# Editing a minibinder against a Vibrio DUF4198 domain-containing protein

The target was a DUF4198 domain-containing protein from *Vibrio*.

Target sequence: MLIMSVSFMFDFFKPYKLKISPEVNGVIKKQGEPVKNMEVTLLAGLNDYKEVIAFTDRDGRFHFDELIQGLWFKPSALNTNVIGIQITAKFNNHDVLLWSSDSGLSIHDYITNNLKNLECDIESQESEYHFKNRVVEKGADHLVFGVCKLSGFDSKYQEEE

Starting binder sequence: DRFVEFVERAIDKEKDIRRLEFYMRRARWLADNADDGREARRYQRVAHRLQRRIFELARERRR

Predicted complex (target, then binder):
């Protein structure tokens, strides 16, 4: 980041606001026990990604507020714009993927509902979750990747070892 | 598929976030216009890998 004060001022004056992440609440456990003081990073955005860092508490819980991104111009579906959300936890000097999703210009219920209470075992194998597209008939499934236990999916896959 | 093979070979070597974003938009378009669900999922997985790479590079720039 070259100039923080200039970037902050530009965001304040931008006429369009886009929700890029819902509120996130989660818990991280290892072998059934909460993991305290674990660094958790949320990265979200359309083109100018925002980064927020949190740490798990005594109960292994972490929280991120809803995120809003300011835009100078109304985003257009013609440019194939997507909102990316990625949540990682630093474990043994590497990042473990808790959540990775992409969606068009809106945050769908499968994202909001699962990020409301994300339950994660830091040692679990990463899964690929499929949610049927309820916006576009016969549209491609929505994919979410990560180690956490999700609900409301239609199918779930893991790579064989 | 030439596009998927190209991205898989290039993704770890490419450092330009704008170029990676271009590939990601193309993958998303291909997924949206795929003939069946299996083809769509293939392109979605490519788009996901590109997004992960983009975020990895974005985090490196902030450190």
């Amino acid at each position: 980041m070259l100039i923080m004060s200039v970037s902050f001022m530009f965001d304040f004056f931008k006429p369009y606001k886009l929700k890029i992440s819902p509120e996130v609440n989660g818990v991280i456990k290892k072998q059934g026990e909460p993991v305290k003081n674990m660094e958790v990073t949320l990265l979200a955005g359309l083109n100018d990604y925002k980064e927020v860092i949190a740490f798990t508490d005594r109960d292994g819980r972490f929280h991120f507020d809803e995120l809003i991104q300011g835009l100078w111009f109304k985003p257009s579906a013609l440019n194939t714009n997507v909102i990316g959300i990625q949540i990682t936890a630093k474990f043994n000097n590497h990042d473990v993927l808790l959540w990775s999703s992409d969606s068009g210009l809106s945050i769908h219920d499968y994202i909001t509902n699962n990020l409301k209470n994300l339950e994660c075992d830091i040692e679990s194998q990463e899964s690929e979750y499929h949610f049927k597209n309820r916006v576009v008939e016969k549209g491609a499934d929505h994919l979410v990747f990560g180690v956490c236990k999700l609900s409301g999916f239609d199918s779930k896959y893991q790579e064989e070892e | 598929d030439r596009f998927v093979e190209f991205v898989e070979r290039a993704i770890d070597k490419e450092k330009d976030i704008r170029r990676l974003e271009f590939y990601m938009r193309r993958a998303r378009w291909l997924a949206d216009n795929a003939d069946d669900g299996r083809e769509a999922r293939r392109y979605q997985r490519v788009a996901h890998r590109l997004q992960r790479r983009i975020f990895e590079l974005a985090r490196e720039r902030r450190r």

All structures and outcomes below were predicted computationally, and none was tested experimentally.

## Helix 3 and the target's strands

The first candidate combined binder edits R41K and R52Y and was predicted to be deleterious. K41 still lay against target H130. Y52 kept the contact with target L97 and added Q86, but lost arginine's salt bridge to target E126. That loss was a plausible cause, although the edits were not separated.

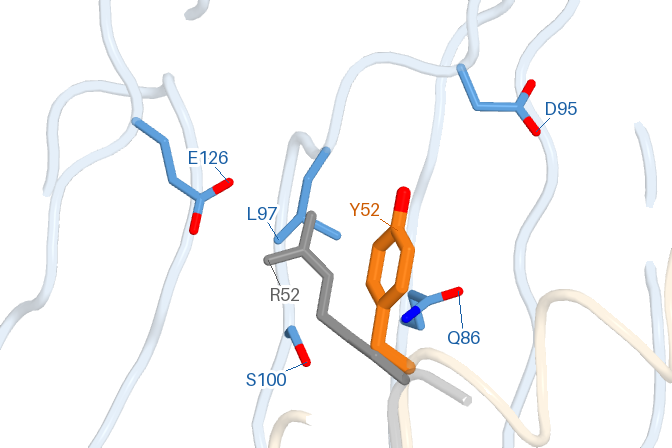
R52Y beside target Q86, L97 and E126, with the old side chain in gray, the new one in orange and target residues in blue. The close-ups each come from a single predicted structure, whose polar contacts are dashed; only those that persist from model to model count as bonds in the text.

A47Y with Q51T was also predicted to be deleterious. In the parent sequence, A47 grazed target D102, and Q51 sat loosely by target G84, I85 and S100 to D102. The candidate could not be placed reliably on the target, leaving the cause unclear.

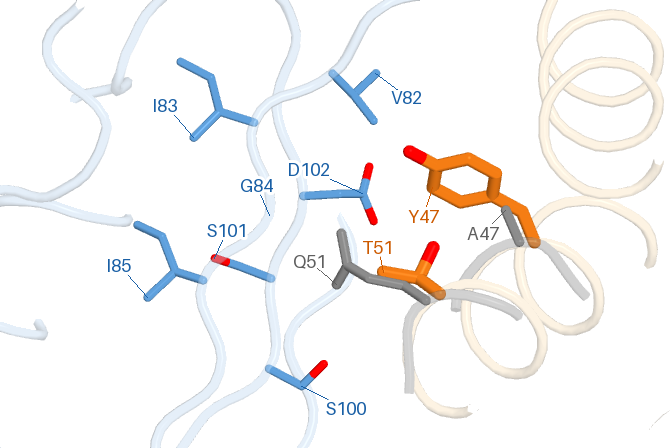
Q51T and A47Y near target G84, I85, S100 and D102.

Together, A31S, R45A and R62L were predicted to be strongly deleterious. A31, on helix 2, had no stable target contact, whereas R45 and R62 formed salt bridges with target E128 and E51, respectively. Removing both charge pairs may have been costly, but no dependable model of the complex emerged to confirm this.

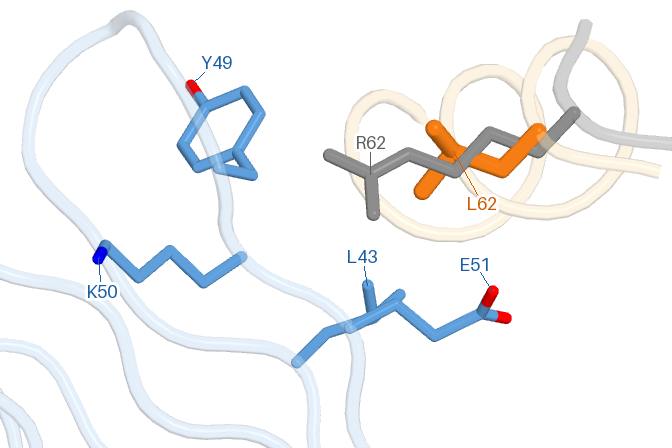
R62L beside target L43, Y49 and E51.

R52E alone had a deleterious predicted effect. The arginine had rested on target L97 and paired with target E126. The new binding geometry was uncertain, but glutamate would presumably replace that attraction with repulsion.

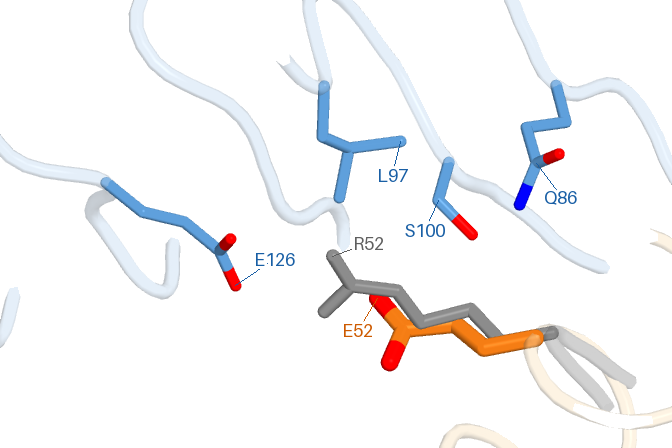
R52E near target Q86, L97 and E126.

## Helices 2 and 3 around target V82 and G84

The helix 2 edits M24F, R25L and A31L were jointly predicted to be deleterious. M24 had only brushed target V82, R25 had lightly touched target N79 and T80, and A31 had no steady partner. The more hydrophobic candidate gave no trustworthy arrangement, so no single edit could be blamed.

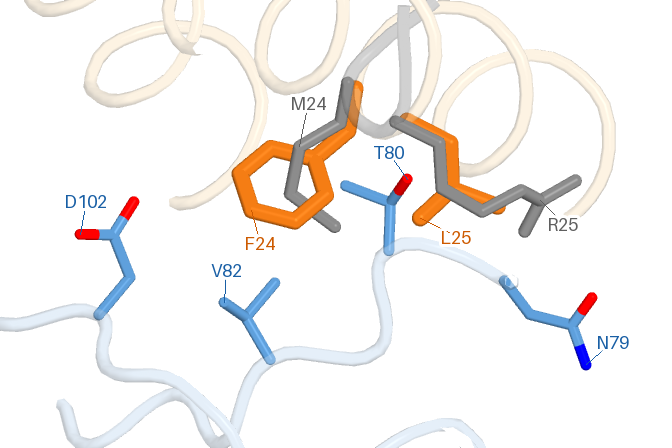
R25L and M24F near target N79, T80 and V82.

Q51L, on helix 3, was predicted to be strongly beneficial, and this candidate became the parent sequence. Where glutamine had made only glancing contacts, leucine packed against target G84. Glycine has no side chain, so leucine probably covered an exposed patch of strand without the cost of burying a polar amide. Helix 2 also engaged more closely: binder E21 settled against target Y49, M24 met target V82, and R28 gained a hydrogen bond to the target backbone at D102.

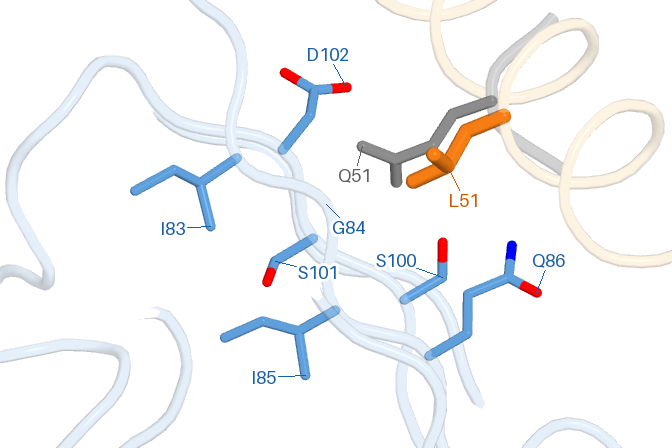
Q51L among target G84, I85, S100 and D102.

## Polar contacts near target T80, S100 and D102

A candidate carrying E21Q, N33Y and H48D was predicted to be strongly deleterious. On helix 2, Q21 kept the hydrogen bond to target Y49 and added one to the target backbone at N47, while position 33 remained without a steady contact. On helix 3, D48 stayed against target F145 but lost the hydrogen bond to target S100 and brought a negative charge near target D102. Binder R28 also lost contacts. Repulsion between the aspartates was a possible contributor.

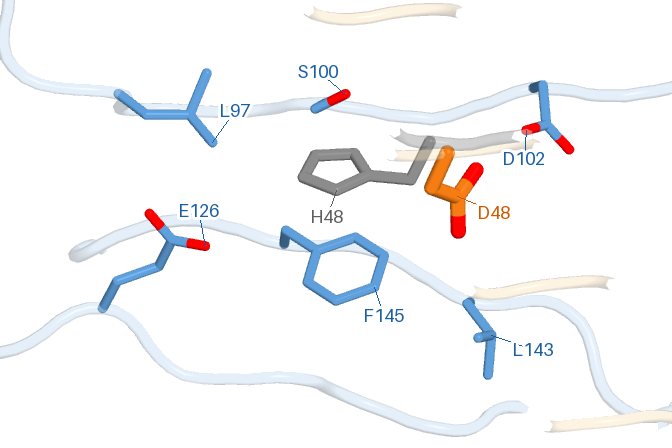
H48D beside target S100, D102 and F145.

For I17D with A47N, the prediction was strongly deleterious. D17, on helix 2, gave up isoleucine's faint contact with target Y49, while the new asparagine on helix 3 hydrogen-bonded to target D102. Although other contacts formed, binder E21 lost its hydrogen bond to target Y49, and binder M24 and F55 lost their packing on target V82 and G84. These shifts may have outweighed the gains.

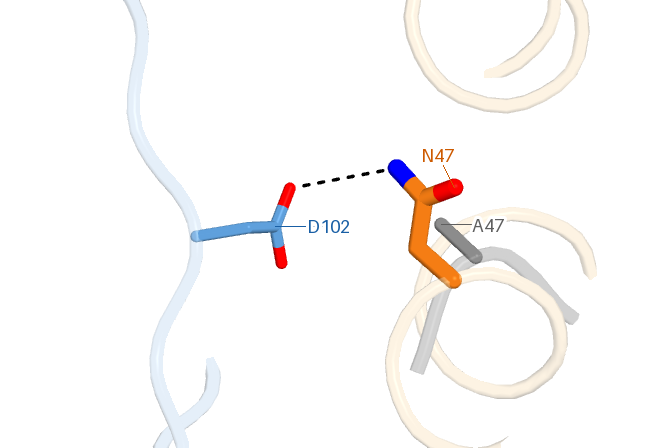
A47N beside target D102.

On its own, H48D was predicted to be strongly deleterious. Here aspartate retained both the hydrogen bond to target S100 and the contact with target F145. However, binder R28 lost its backbone hydrogen bond to target D102 and its contact with S103, and binder R52 left target L97. An acid near target D102 and E126 may have unsettled the interface even with its immediate contacts intact.

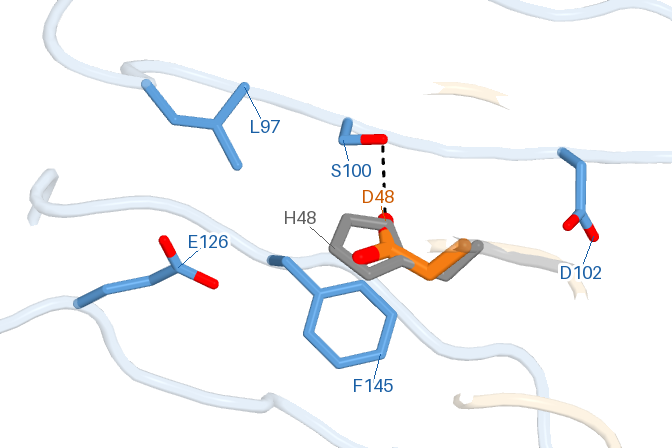
H48D among target S100, D102, E126 and F145.

The helix 2 edit R25S was likewise predicted to be strongly deleterious. Serine still touched target T80, but neighboring binder R28 lost its packing against target T80 and S103. Serine's weaker helix preference or the missing positive charge could have mattered; the contacts alone did not explain so large an effect.

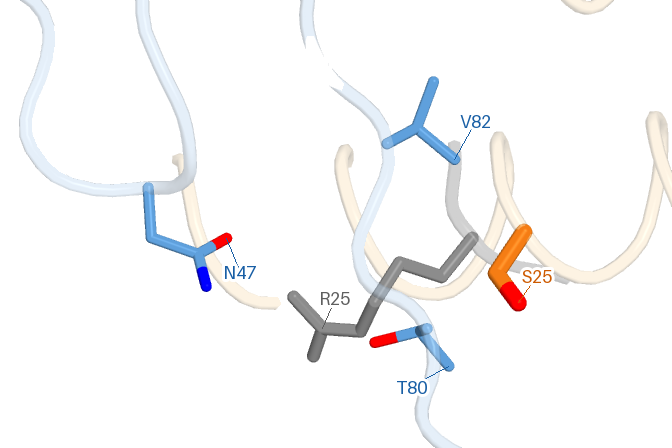
R25S near target N47, T80 and V82.

## The helix ends near target L43 and D48

Pairing E21Q with R59Q was predicted to be beneficial, and both edits entered the parent sequence. Q21 kept the hydrogen bond to target Y49, though not the packing, and gained a hydrogen bond to the target backbone at N47. Unlike glutamate, glutamine can donate to a backbone carbonyl. On helix 3, Q59 stayed against target L43 but gave up target T41 and the salt bridge to D95. Neither edit was tested alone, so the gain belonged to the pair.

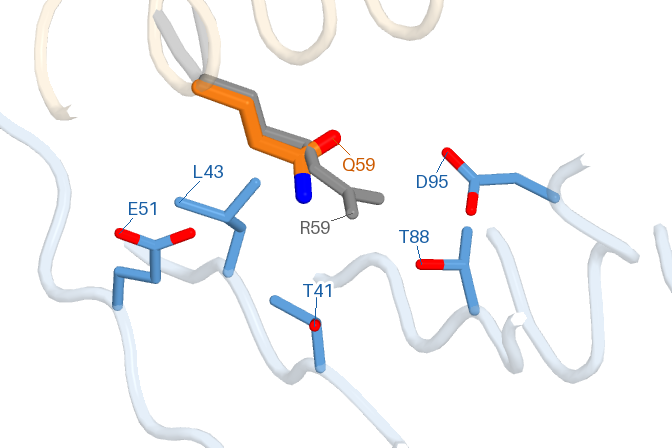
R59Q beside target T41, L43 and D95.

R18A, on helix 2, was predicted to be neutral. Alanine lost the salt bridge to target D48 and formed no lasting replacement, suggesting that this charge pair contributed little.

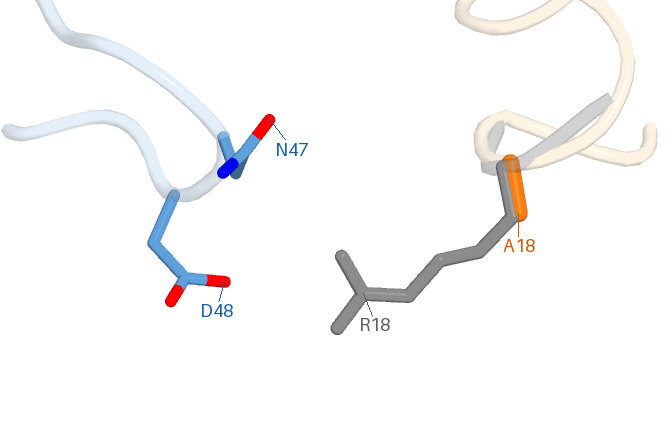
R18A near target N47 and D48.

Reversing the same charge with R18E was also neutral in the prediction. Glutamate made no steady target contact, and probably had room to avoid target D48. The parent sequence retained R18.

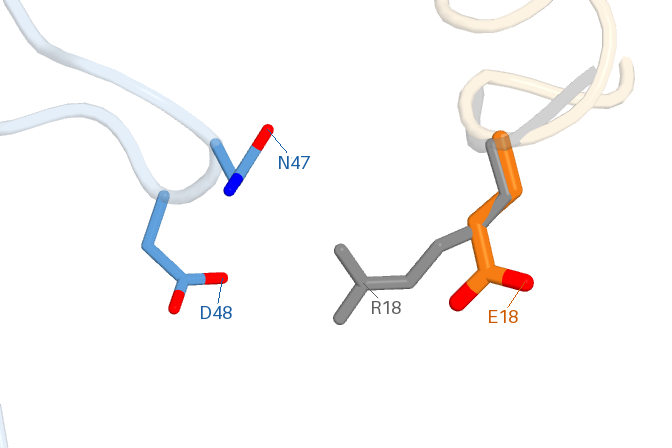
R18E near target N47 and D48.

## The helix midsections and the binder's C-terminal end

The combination of R28V and H48G was predicted to be neutral and was not carried forward. On helix 2, valine preserved packing against target T80 and V82 while losing arginine's bonds to target D102 and its contact with S103. G48 lost the hydrogen bond to target S100 and only skimmed target D102 and F145. Either these interactions were dispensable, or one edit offset the other.

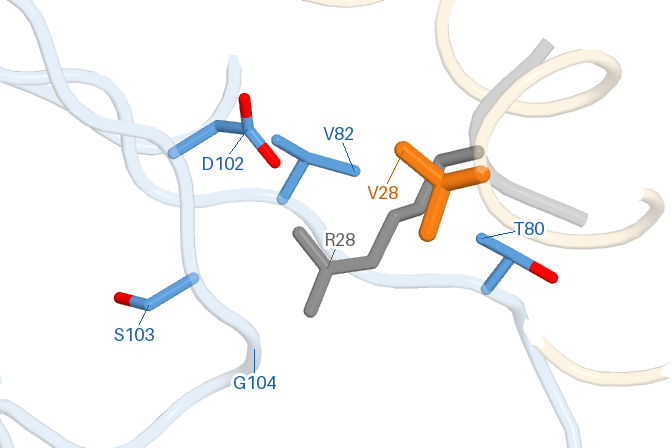
R28V among target T80, V82, D102 and S103.

H48M, R52Q and Q59Y, all on helix 3, were together predicted to be strongly deleterious. M48 spread over target S100 to D102 and F145 without histidine's hydrogen bond. Q52 lost the salt bridge to target E126 and scarcely reached L97, while Y59 contacted target T41 instead of L43. The result fitted earlier losses on replacing binder R52 but did not isolate that edit.

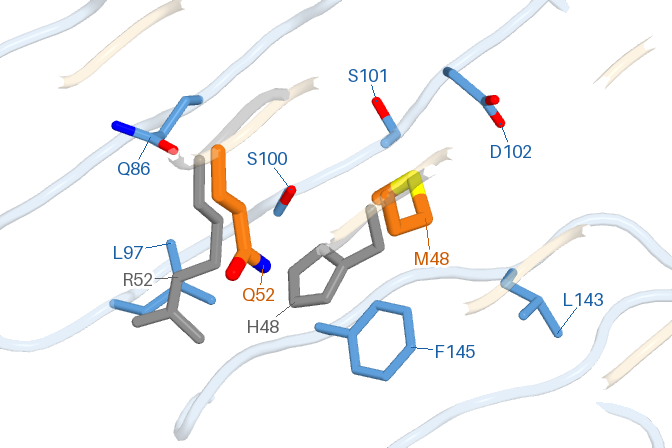
H48M and R52Q near target L97, S100, D102 and F145.

At the binder's C-terminus, R63E had a neutral predicted effect and was not kept. It removed a positive charge near target K90, but glutamate found no stable partner. A mobile terminal residue may have felt little repulsion to begin with.

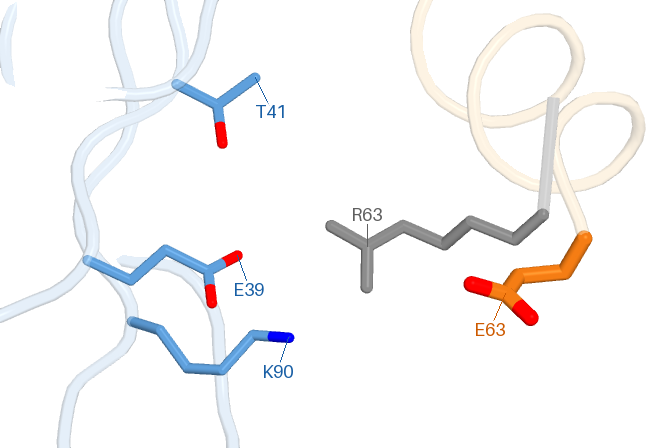
R63E near target E39, T41 and K90.

The candidate with R28V, A58V and R62N was predicted to be beneficial and replaced the parent sequence. V28 again rested on target T80 and V82 without bonding to D102. On helix 3, V58 packed against target Y49, which alanine had hardly reached, and binder Q21 gained packing on the same residue. N62 hydrogen-bonded to target E51, replacing arginine's packing there and its bond to the target backbone at Y49. Fuller burial of that tyrosine was a plausible source of the gain, although the individual contributions were unresolved.

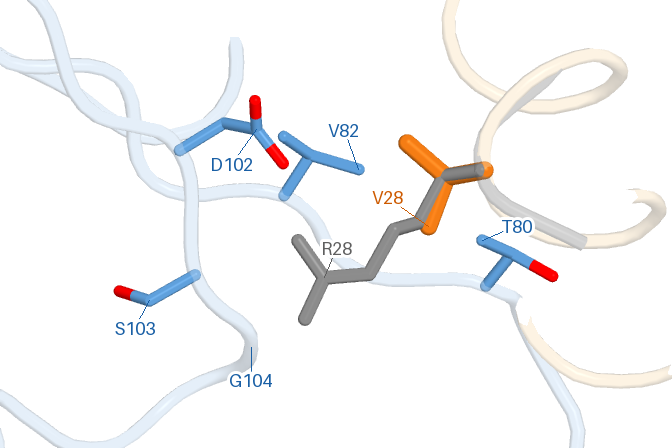
R28V beside target T80, V82 and D102.

## The interface as a whole

That candidate was the best overall. It carried E21Q, R28V, Q51L, A58V, R59Q and R62N, was predicted to be far better than the starting binder, and had a confidently modelled interface.

Final binder sequence: DRFVEFVERAIDKEKDIRRLQFYMRRAVWLADNADDGREARRYQRVAHRLLRRIFELVQERNR

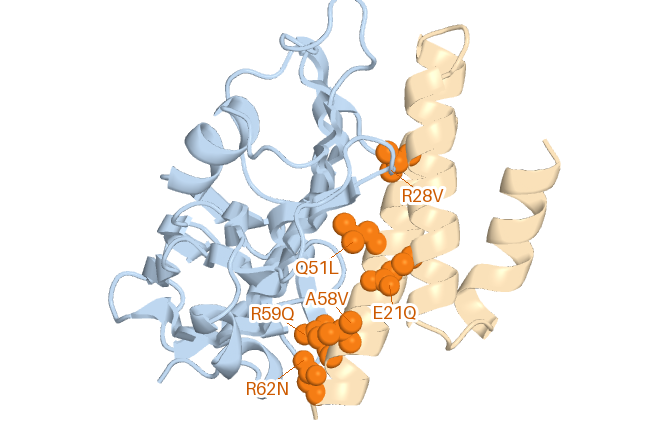
The final complex, with the target in pale blue, the binder in pale orange and side chains that differ from the start as orange spheres.

The predictions favored a nonpolar face on binder helix 3. Leucine at 51, over target G84, gave the only gain traced to a single edit. Beside it, binder F55 covered target L43, Y49, G84 and Q86, while binder I54 and V58 met target Y49. On helix 2, M24 and V28 covered target V82.

Around this core, the predictions favored keeping binder R52 opposite target E126 and binder R25 by target T80. The best design also paired binder R45 with target E128 and placed binder H48 against target S100 and F145. Neutral amides suited binder positions 21, 59 and 62, though that evidence came from combined edits.

The predictions argued against acids at binder positions 48 and 52 and serine at 25. Charge at binder positions 18 and 63 mattered little, so the value of a charge pair appeared to depend on where it sat.